An antibody Fv against a bacterial DUF1810 domain-containing protein

The starting design is an antibody Fv set against a bacterial DUF1810 domain-containing protein. VH covers a target loop and the C-terminal helix, while VL and CDR-H3 meet the helix that follows the loop. All structures and effects described here are computed predictions, plausible but untested by experiment.

Target: MNDFDDFQRFLDAQNPVYAQVCDELKHGRKQSHWMWFVFPQIQGLGASAMAQRFALSSLAEAQAYLRHPILGPRLRETTQLVNLVGDRSIEEIFGYPDYLKFRSSVTLFARATNDNDVFVEALRKYFGGEADPRTLDLL

Starting design: VH: EVQLVQSGAEVKKPGESLKISCKGSGYNFRLHWLGWVRQMPGKGLEWMGIINPLDGETRYSPSFQGQVTISADKSITTAYLQWSSLKASDTAMYYCARQVNGGPGGYWGQGTLVTVSS VL: DIVMTQTPLSSPVTLGQPASISCRSSQSLELGPGLNFLSWLQQRPGQPPRLLIYDASTRASGVPDRFSGSGAGTDFTLKISRVEAEDVGVYYCMQYAEQPLTFGGGTKVEIK

Structure prediction before any mutation:
Amino acid sequence: MNDFDDFQRFLDAQNPVYAQVCDELKHGRKQSHWMWFVFPQIQGLGASAMAQRFALSSLAEAQAYLRHPILGPRLRETTQLVNLVGDRSIEEIFGYPDYLKFRSSVTLFARATNDNDVFVEALRKYFGGEADPRTLDLL
Amino acid sequence: EVQLVQSGAEVKKPGESLKISCKGSGYNFRLHWLGWVRQMPGKGLEWMGIINPLDGETRYSPSFQGQVTISADKSITTAYLQWSSLKASDTAMYYCARQVNGGPGGYWGQGTLVTVSS
Amino acid sequence: DIVMTQTPLSSPVTLGQPASISCRSSQSLELGPGLNFLSWLQQRPGQPPRLLIYDASTRASGVPDRFSGSGAGTDFTLKISRVEAEDVGVYYCMQYAEQPLTFGGGTKVEIK
């Protein structure tokens, strides 16, 4: 088992669109299709090809993702941009079902590191402080 | 080693019920969607649907919606395919397959032959 | 539903010679840059399907390098560089870009 699965798939997916992702989040509304590879979930939740392709296999892989010198900072940056959106619900920012994917993702990464303030704040602000129980059940 | 072992061949009459099984071993059953594929005699492959063993969530091909029931019992790492009333046109080989990246991967059951005739 | 059209229906091949199988989809299977959700399966007589190629061009574990996949978008090809007796069977392409998953009609490879 390598410490890093093929994280190149995330870089290949993100690099062409990352500036657009940040712009959409700064304006408080996701408008294009990037949820699966910007806010990854634990394996076992999503049914679609994209969800399964970009799933993380374990808590250890989520920890490795956060340690990645590009992907870790990007995840923290994009989560912070979501936290900075004023006067919108998470449903208005992401729509259904993407707002649930966001909850699952920040639940995973809040468990993956002690330095988790940005992820815990997302749960507090948007989900009443409630983690995603399906994600926790798969850890 | 990952294995999917299916229940044995069935010979049935029209109108009878049937439940066939697919037992997974050698992996965490709860982490992988599992799907069913039909192959009618002399014909190609048809995707029937998938199940998430964690909570029983299912997705069916429109062609099979309402025709079969897919279920799972995660405590015994087993998925099921079930008919309430078999038809002669249900005569086929049925495979289970573990999903990888949204589709059947490298792990398939050996198949269960279902024969429905008077 | 994405329609998968596979040609030829039958490919009789002299032992040791190449075979080429084409698969076309009614919609693009490329859901991200370089990400094509297309697999090739082999079904030997009396056996379950076996994964050969996934993601259009990646060989599955244990598959000999005489099998190669290529293509993108809506057009895909499976090539067998030197057909061996064990390669007899039916080959299917399968898209997994959207549900319902759909298969090509199959190509029977046989030794003539």

Numbering is sequential along each chain. Binder residues are marked VH or VL, and all others belong to the target.

The first trial swaps VH Trp33 to Leu and VH Leu54 to Ile. The tryptophan lies against Gly46 and Ala47 and hydrogen-bonds to the Gly46 backbone, while VH Leu54 touches Leu138. The swaps are predicted to leave the Fv a weaker binder, so the start remains the incumbent. The variant has no reliable modelled placement. Losing the indole's hydrogen bond is a plausible cause, though neither swap is tested alone.

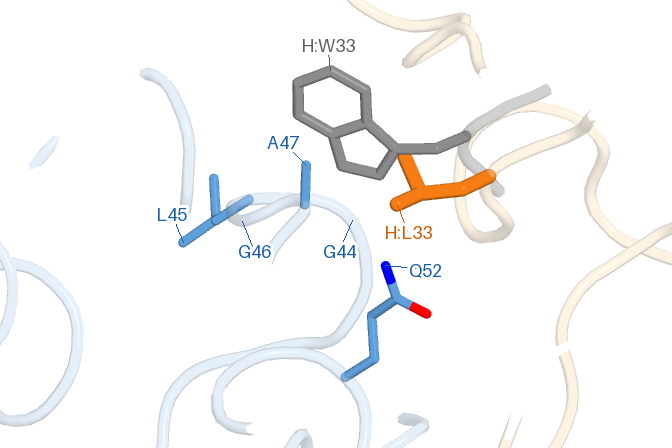
VH Trp33 to Leu near Gly46 and Ala47, with the old side chain gray, the new one orange and target residues blue. In every panel, a dashed line is a polar contact in that particular model; the discussion ignores those that don't recur across predictions.

The next trial swaps VL Pro33, which grazes Pro16, to Arg. The variant is predicted to lose affinity and is dropped. Its position on the target is uncertain, so contacts offer no explanation, although proline may help shape CDR-L1.

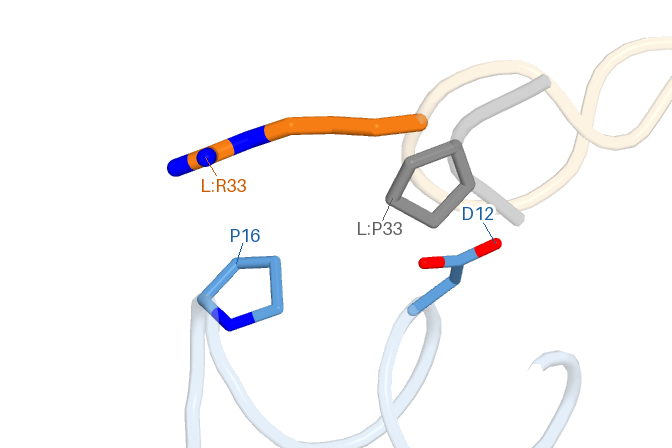
VL Pro33 to Arg, with Asp12 and Pro16.

VL Gly32, which makes no lasting contact, is then swapped to Leu. One would expect this variant to bind far more tightly, and it becomes the incumbent. The leucine nestles against Met50 and Phe54, while VL Leu35 shifts from Phe54 to Arg53. The gain probably comes from covering a hydrophobic patch that glycine cannot reach.

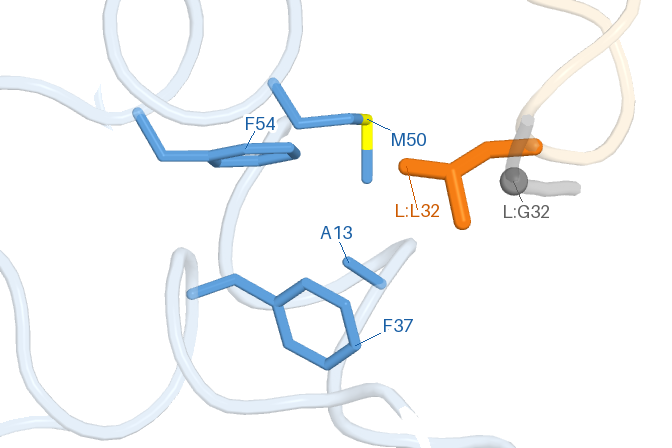
VL Gly32 to Leu, with Met50 and Phe54.

The fourth trial pairs VH Leu31 to Lys with VH Pro104 to Leu. The old leucine rests on Leu138, and the proline has no steady partner. There is reason to expect stronger binding, and both swaps are kept. The lysine still touches Leu138 and adds hydrogen bonds to the Ser57 and Leu138 backbones, although VH Glu57 loses a salt bridge to Arg134 and VH Arg59 eases off Ala47. VH Leu104 makes no steady contact, so the lysine is the likelier, but unproven, contributor.

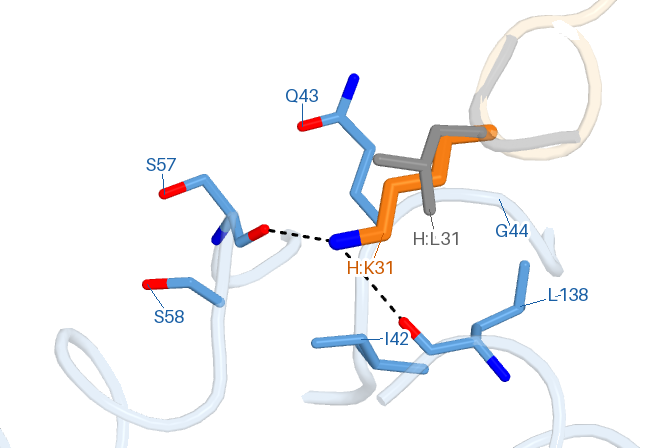
VH Leu31 to Lys, with Ser57 and Leu138.

Next come VH Gly102 to Asp and VL Phe37 to Tyr. The glycine backbone hydrogen-bonds to Gln52, and the phenylalanine touches Ala49. These swaps are predicted to give a weaker binder and are dropped. The tyrosine contacts Ala49 and Met50 and bonds to Arg53, but the aspartate has no partner, and Gln43 trades its bond with VH His32 for one with the VH Lys31 backbone. Losing the Gln52 bond may outweigh whatever tyrosine adds.

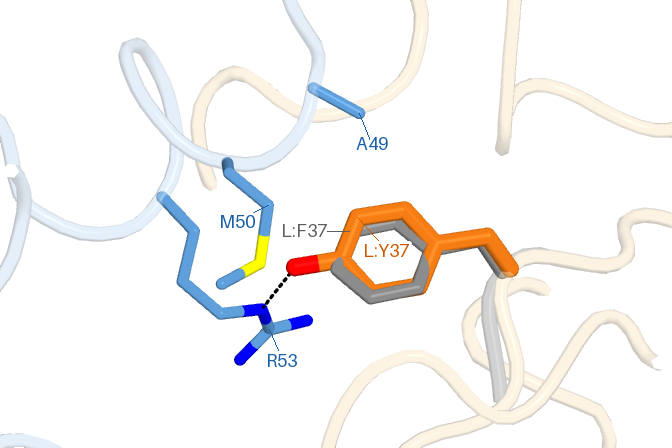
VL Phe37 to Tyr, with Ala49, Met50 and Arg53.

The sixth trial swaps VH Leu54 to Asn and VH Arg59 to His. The leucine lies against Arg134 and Leu138, and the arginine only brushes Ala47. The variant is predicted to gain affinity and becomes the incumbent. The asparagine keeps the Leu138 contact and hydrogen-bonds to Asp137, while the histidine settles on Ala47. An amide plausibly suits this charged helix, but either swap could be responsible.

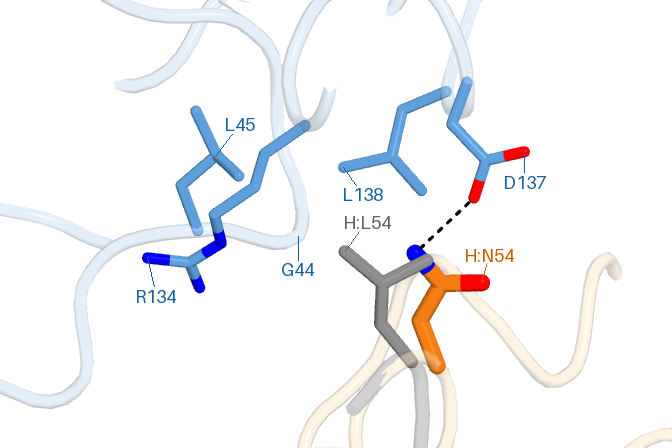
VH Leu54 to Asn, with Arg134, Asp137 and Leu138.

VL Tyr96, in glancing contact with Ala49, is next swapped to Val. One would expect about equally tight binding, and the incumbent stays. Valine is just as marginal to the interface, which may explain the tolerance, although VH Gln99 loses its hydrogen bond to Gln52.

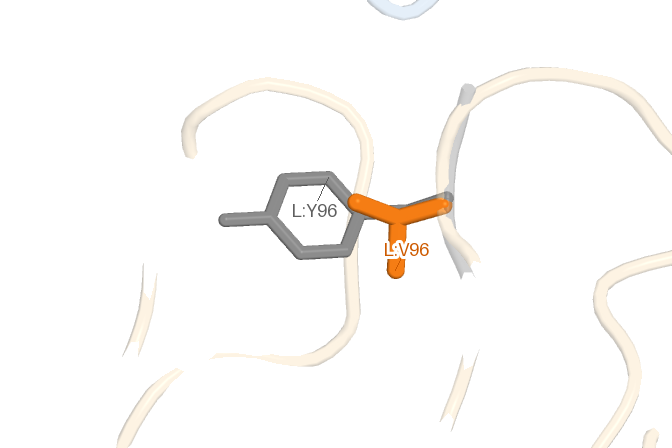
VL Tyr96 to Val, with no target residue near enough to draw.

The eighth trial swaps VH Ile50, which scarcely reaches Ala47, to Tyr. There is reason to expect weaker binding, and isoleucine stays. The tyrosine hydrogen-bonds to the Ala47 backbone, but VH His59 loses its contact there. The larger ring seems to displace packing worth more than the new bond.

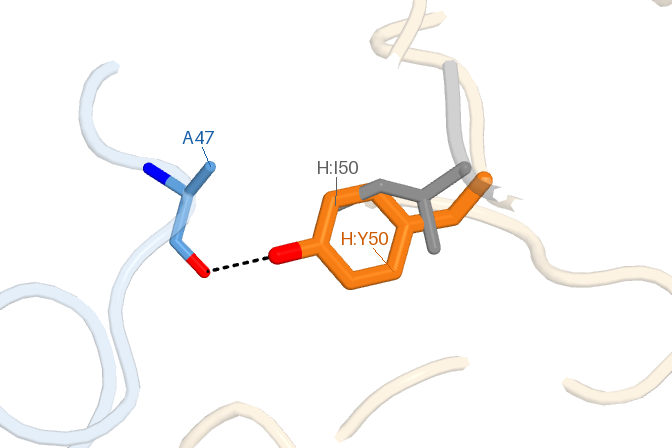
VH Ile50 to Tyr, with Ala47.

VL Leu32, seated on Met50 and Phe54, is then swapped to Trp. This is predicted to leave a weaker binder and is not kept. The indole lies instead against the target's Ala13, Val17 and Phe37, and VL Leu35 returns to Phe54. Tryptophan appears too large for the spot leucine fills.

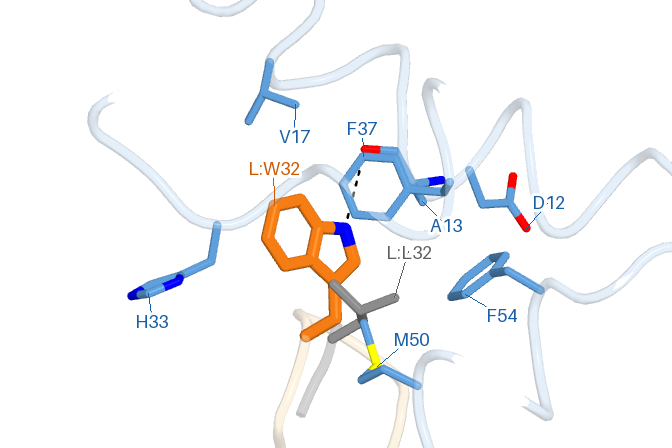
VL Leu32 to Trp, with the target's Ala13, Val17, Phe37, Met50 and Phe54.

The tenth trial swaps VH Arg30 to His. The arginine holds Asp137 by a salt bridge and a hydrogen bond to its backbone. The variant is predicted to lose affinity and is dropped. Histidine merely skims Leu138, and VH Asn54 also lets go of Asp137. A shorter, mostly neutral side chain probably cannot engage this acid as arginine does.

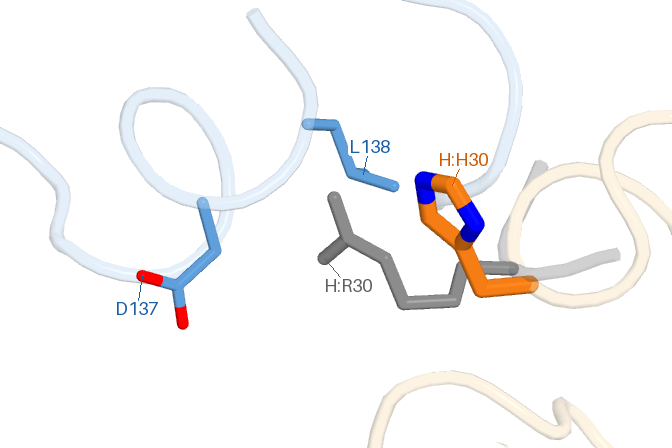
VH Arg30 to His, with Asp137 and Leu138.

VH Gln99, hydrogen-bonded to Gln52, is next swapped to Tyr. One would expect this variant to bind more weakly than the incumbent, which stays. The ring leans on Gln52 without bonding to it, VH Gly102 loses its own Gln52 bond, and VH Asn101 leaves Arg53. The added bulk likely disturbs CDR-H3.

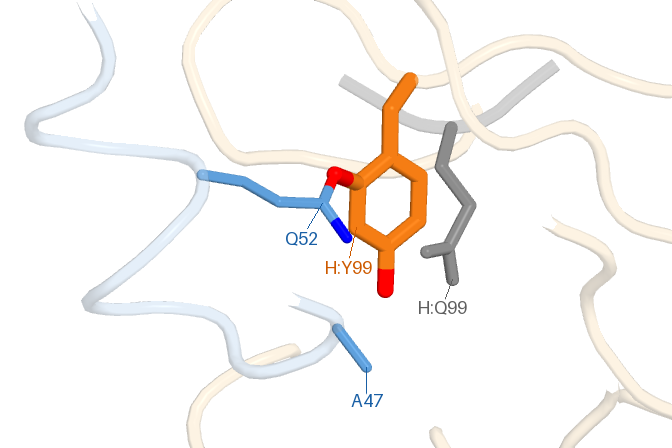
VH Gln99 to Tyr, with Ala47 and Gln52.

The twelfth trial combines VH Arg30 to Lys with VH Gln99 to Asn, altering partners of Asp137 and Gln52 respectively. There is reason to expect weaker binding, and neither is kept. Lysine bonds to the Asp137 backbone but forms no salt bridge, and asparagine hardly reaches Gln52. Both swaps conserve chemical character, so lost reach or geometry may be the cause.

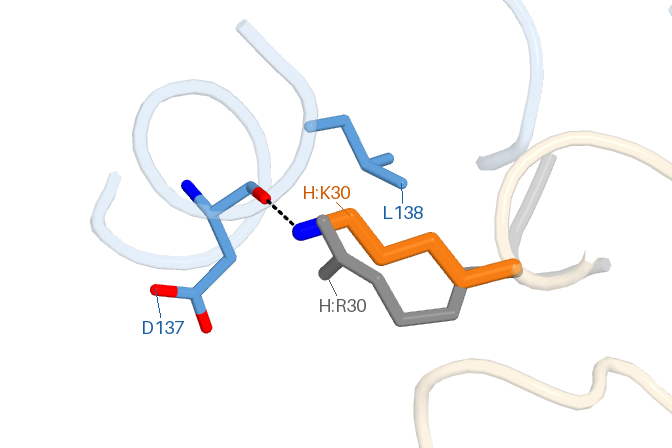
VH Arg30 to Lys, with Asp137 and Leu138.

VH Glu57, which in the incumbent again forms a salt bridge with Arg134, is then swapped to Tyr. The swap is predicted to leave a weaker binder and is dropped. Tyrosine finds no stable contact, suggesting that the negative charge matters here.

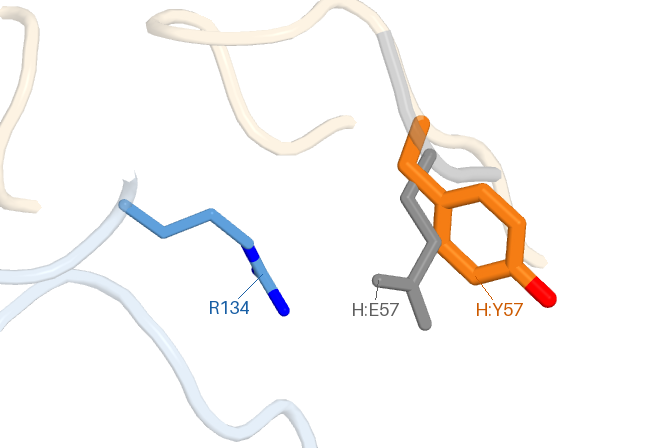
VH Glu57 to Tyr, with Arg134.

The fourteenth trial swaps VH Asn52 to Leu and VH Gly102 to Leu. The asparagine hydrogen-bonds to the Gly44 backbone, and the glycine backbone to Gln52. The variant is predicted to lose affinity and is set aside. Both bonds vanish, as does the salt bridge from VH Arg30 to Asp137. VH Leu52 touches Gly44 and VH Leu102 has no steady partner, probably a poor exchange for those polar contacts.

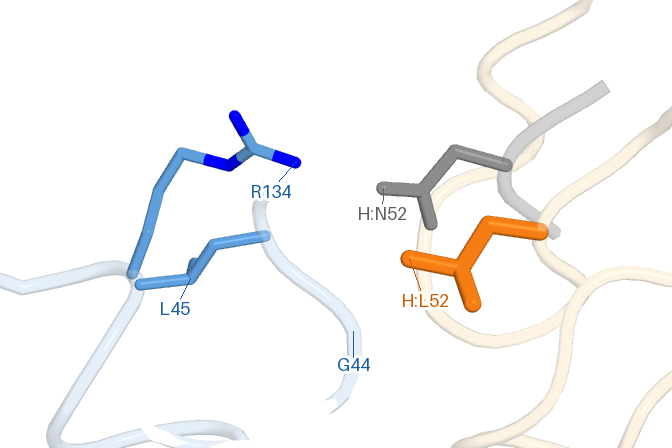
VH Asn52 to Leu, with Gly44, Leu45 and Arg134.

Next come VH Lys31 to Tyr and VH Trp33 to Ile. The lysine bonds to the Ser57 and Leu138 backbones, and the tryptophan to that of Gly46. One would expect far weaker binding, and the incumbent stays. Tyrosine keeps the Leu138 contacts but not Ser57, isoleucine touches only Ala47, and VH His32 loses its bond to Gln43. Together the swaps seem to undo much of CDR-H1's hold on the target.

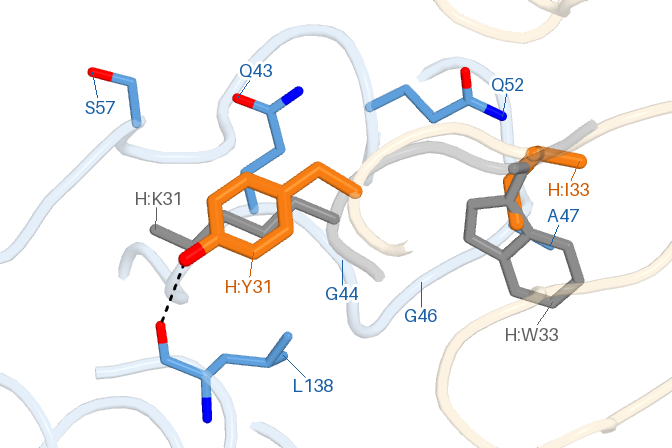
VH Lys31 to Tyr and VH Trp33 to Ile, with Gly46, Ala47, Ser57 and Leu138.

The sixteenth trial swaps VL Leu32 to Val and VL Phe37 to Arg. Both old residues touch Met50, with the leucine also on Phe54 and the phenylalanine on Ala49. There is reason to expect much weaker binding, and both swaps are dropped. No dependable placement emerges, but shortening one nonpolar side chain and charging the other plausibly uncovers the hydrophobic patch.

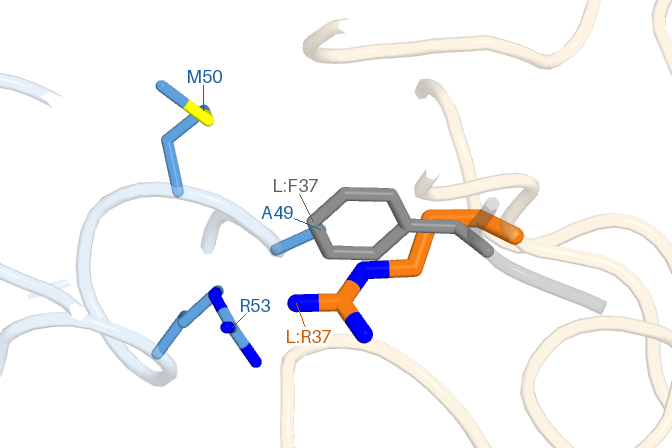
VL Phe37 to Arg, with Ala49, Met50 and Arg53.

The seventeenth trial pairs VH Gln99 to Asn with VL Asp55 to Leu. The glutamine bonds to Gln52, and the aspartate forms a salt bridge with Arg53. The swaps are predicted to leave an about equally good binder, and the incumbent stays. Each new residue only grazes the former partner, and VH Asn101 leaves Arg53. The contacts do not explain why these losses cost so little.

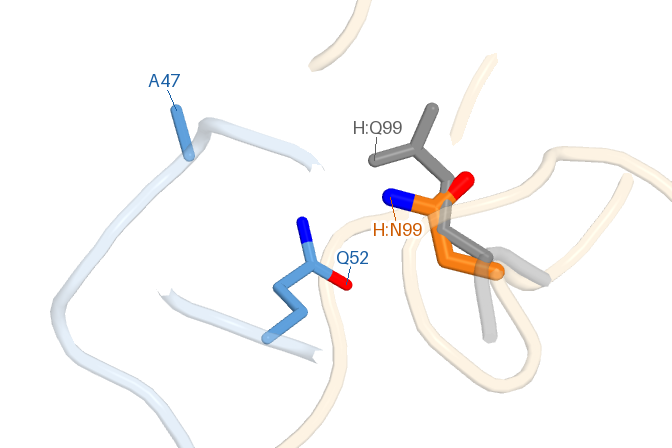
VH Gln99 to Asn, with Ala47 and Gln52.

The best design of the series is the incumbent from the sixth trial, predicted to bind far more tightly than the start, with a confidently modelled interface. It carries VH Lys31, VH Asn54, VH His59, VH Leu104 and VL Leu32.

Final design: VH: EVQLVQSGAEVKKPGESLKISCKGSGYNFRKHWLGWVRQMPGKGLEWMGIINPNDGETHYSPSFQGQVTISADKSITTAYLQWSSLKASDTAMYYCARQVNGGLGGYWGQGTLVTVSS VL: DIVMTQTPLSSPVTLGQPASISCRSSQSLELLPGLNFLSWLQQRPGQPPRLLIYDASTRASGVPDRFSGSGAGTDFTLKISRVEAEDVGVYYCMQYAEQPLTFGGGTKVEIK

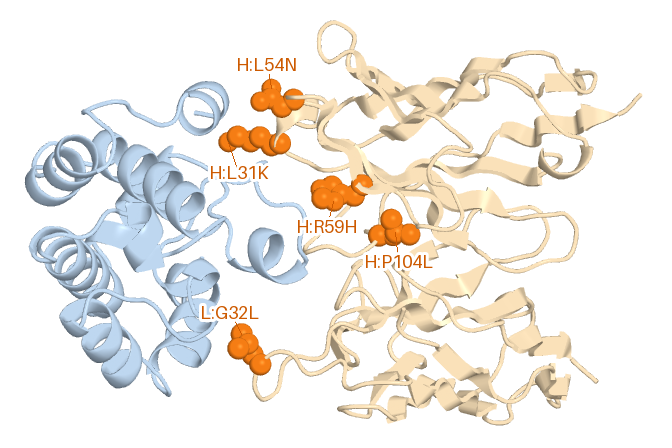
The final complex, with the target pale blue, the binder pale orange and side chains that differ from the start as orange spheres.

The predictions favor nonpolar cover over Ala49, Met50 and Phe54, supplied by VL Leu31, VL Phe37 and most clearly VL Leu32, where a medium-sized side chain outranks both glycine and tryptophan. Along the loop from Gln43 to Ala47 they favor hydrogen-bonding partners, as in VH His32, VH Trp33 and VH Asn52, with VH His59 resting on Ala47. At the C-terminal helix they favor complementary charges, VH Arg30 for Asp137 and VH Asp55 and VH Glu57 for Arg134, supported by the donors VH Lys31 and VH Asn54. Several of these preferences rest on paired swaps or on modelled contacts alone.

The predictions disfavor bulky rings in place of VH Ile50 or VH Gln99, and variants that replace VH Gly102 or VL Pro33. VL Tyr96 and perhaps VL Asp55 appear more forgiving. A new hydrogen bond is not enough to improve predicted binding if the surrounding fit suffers.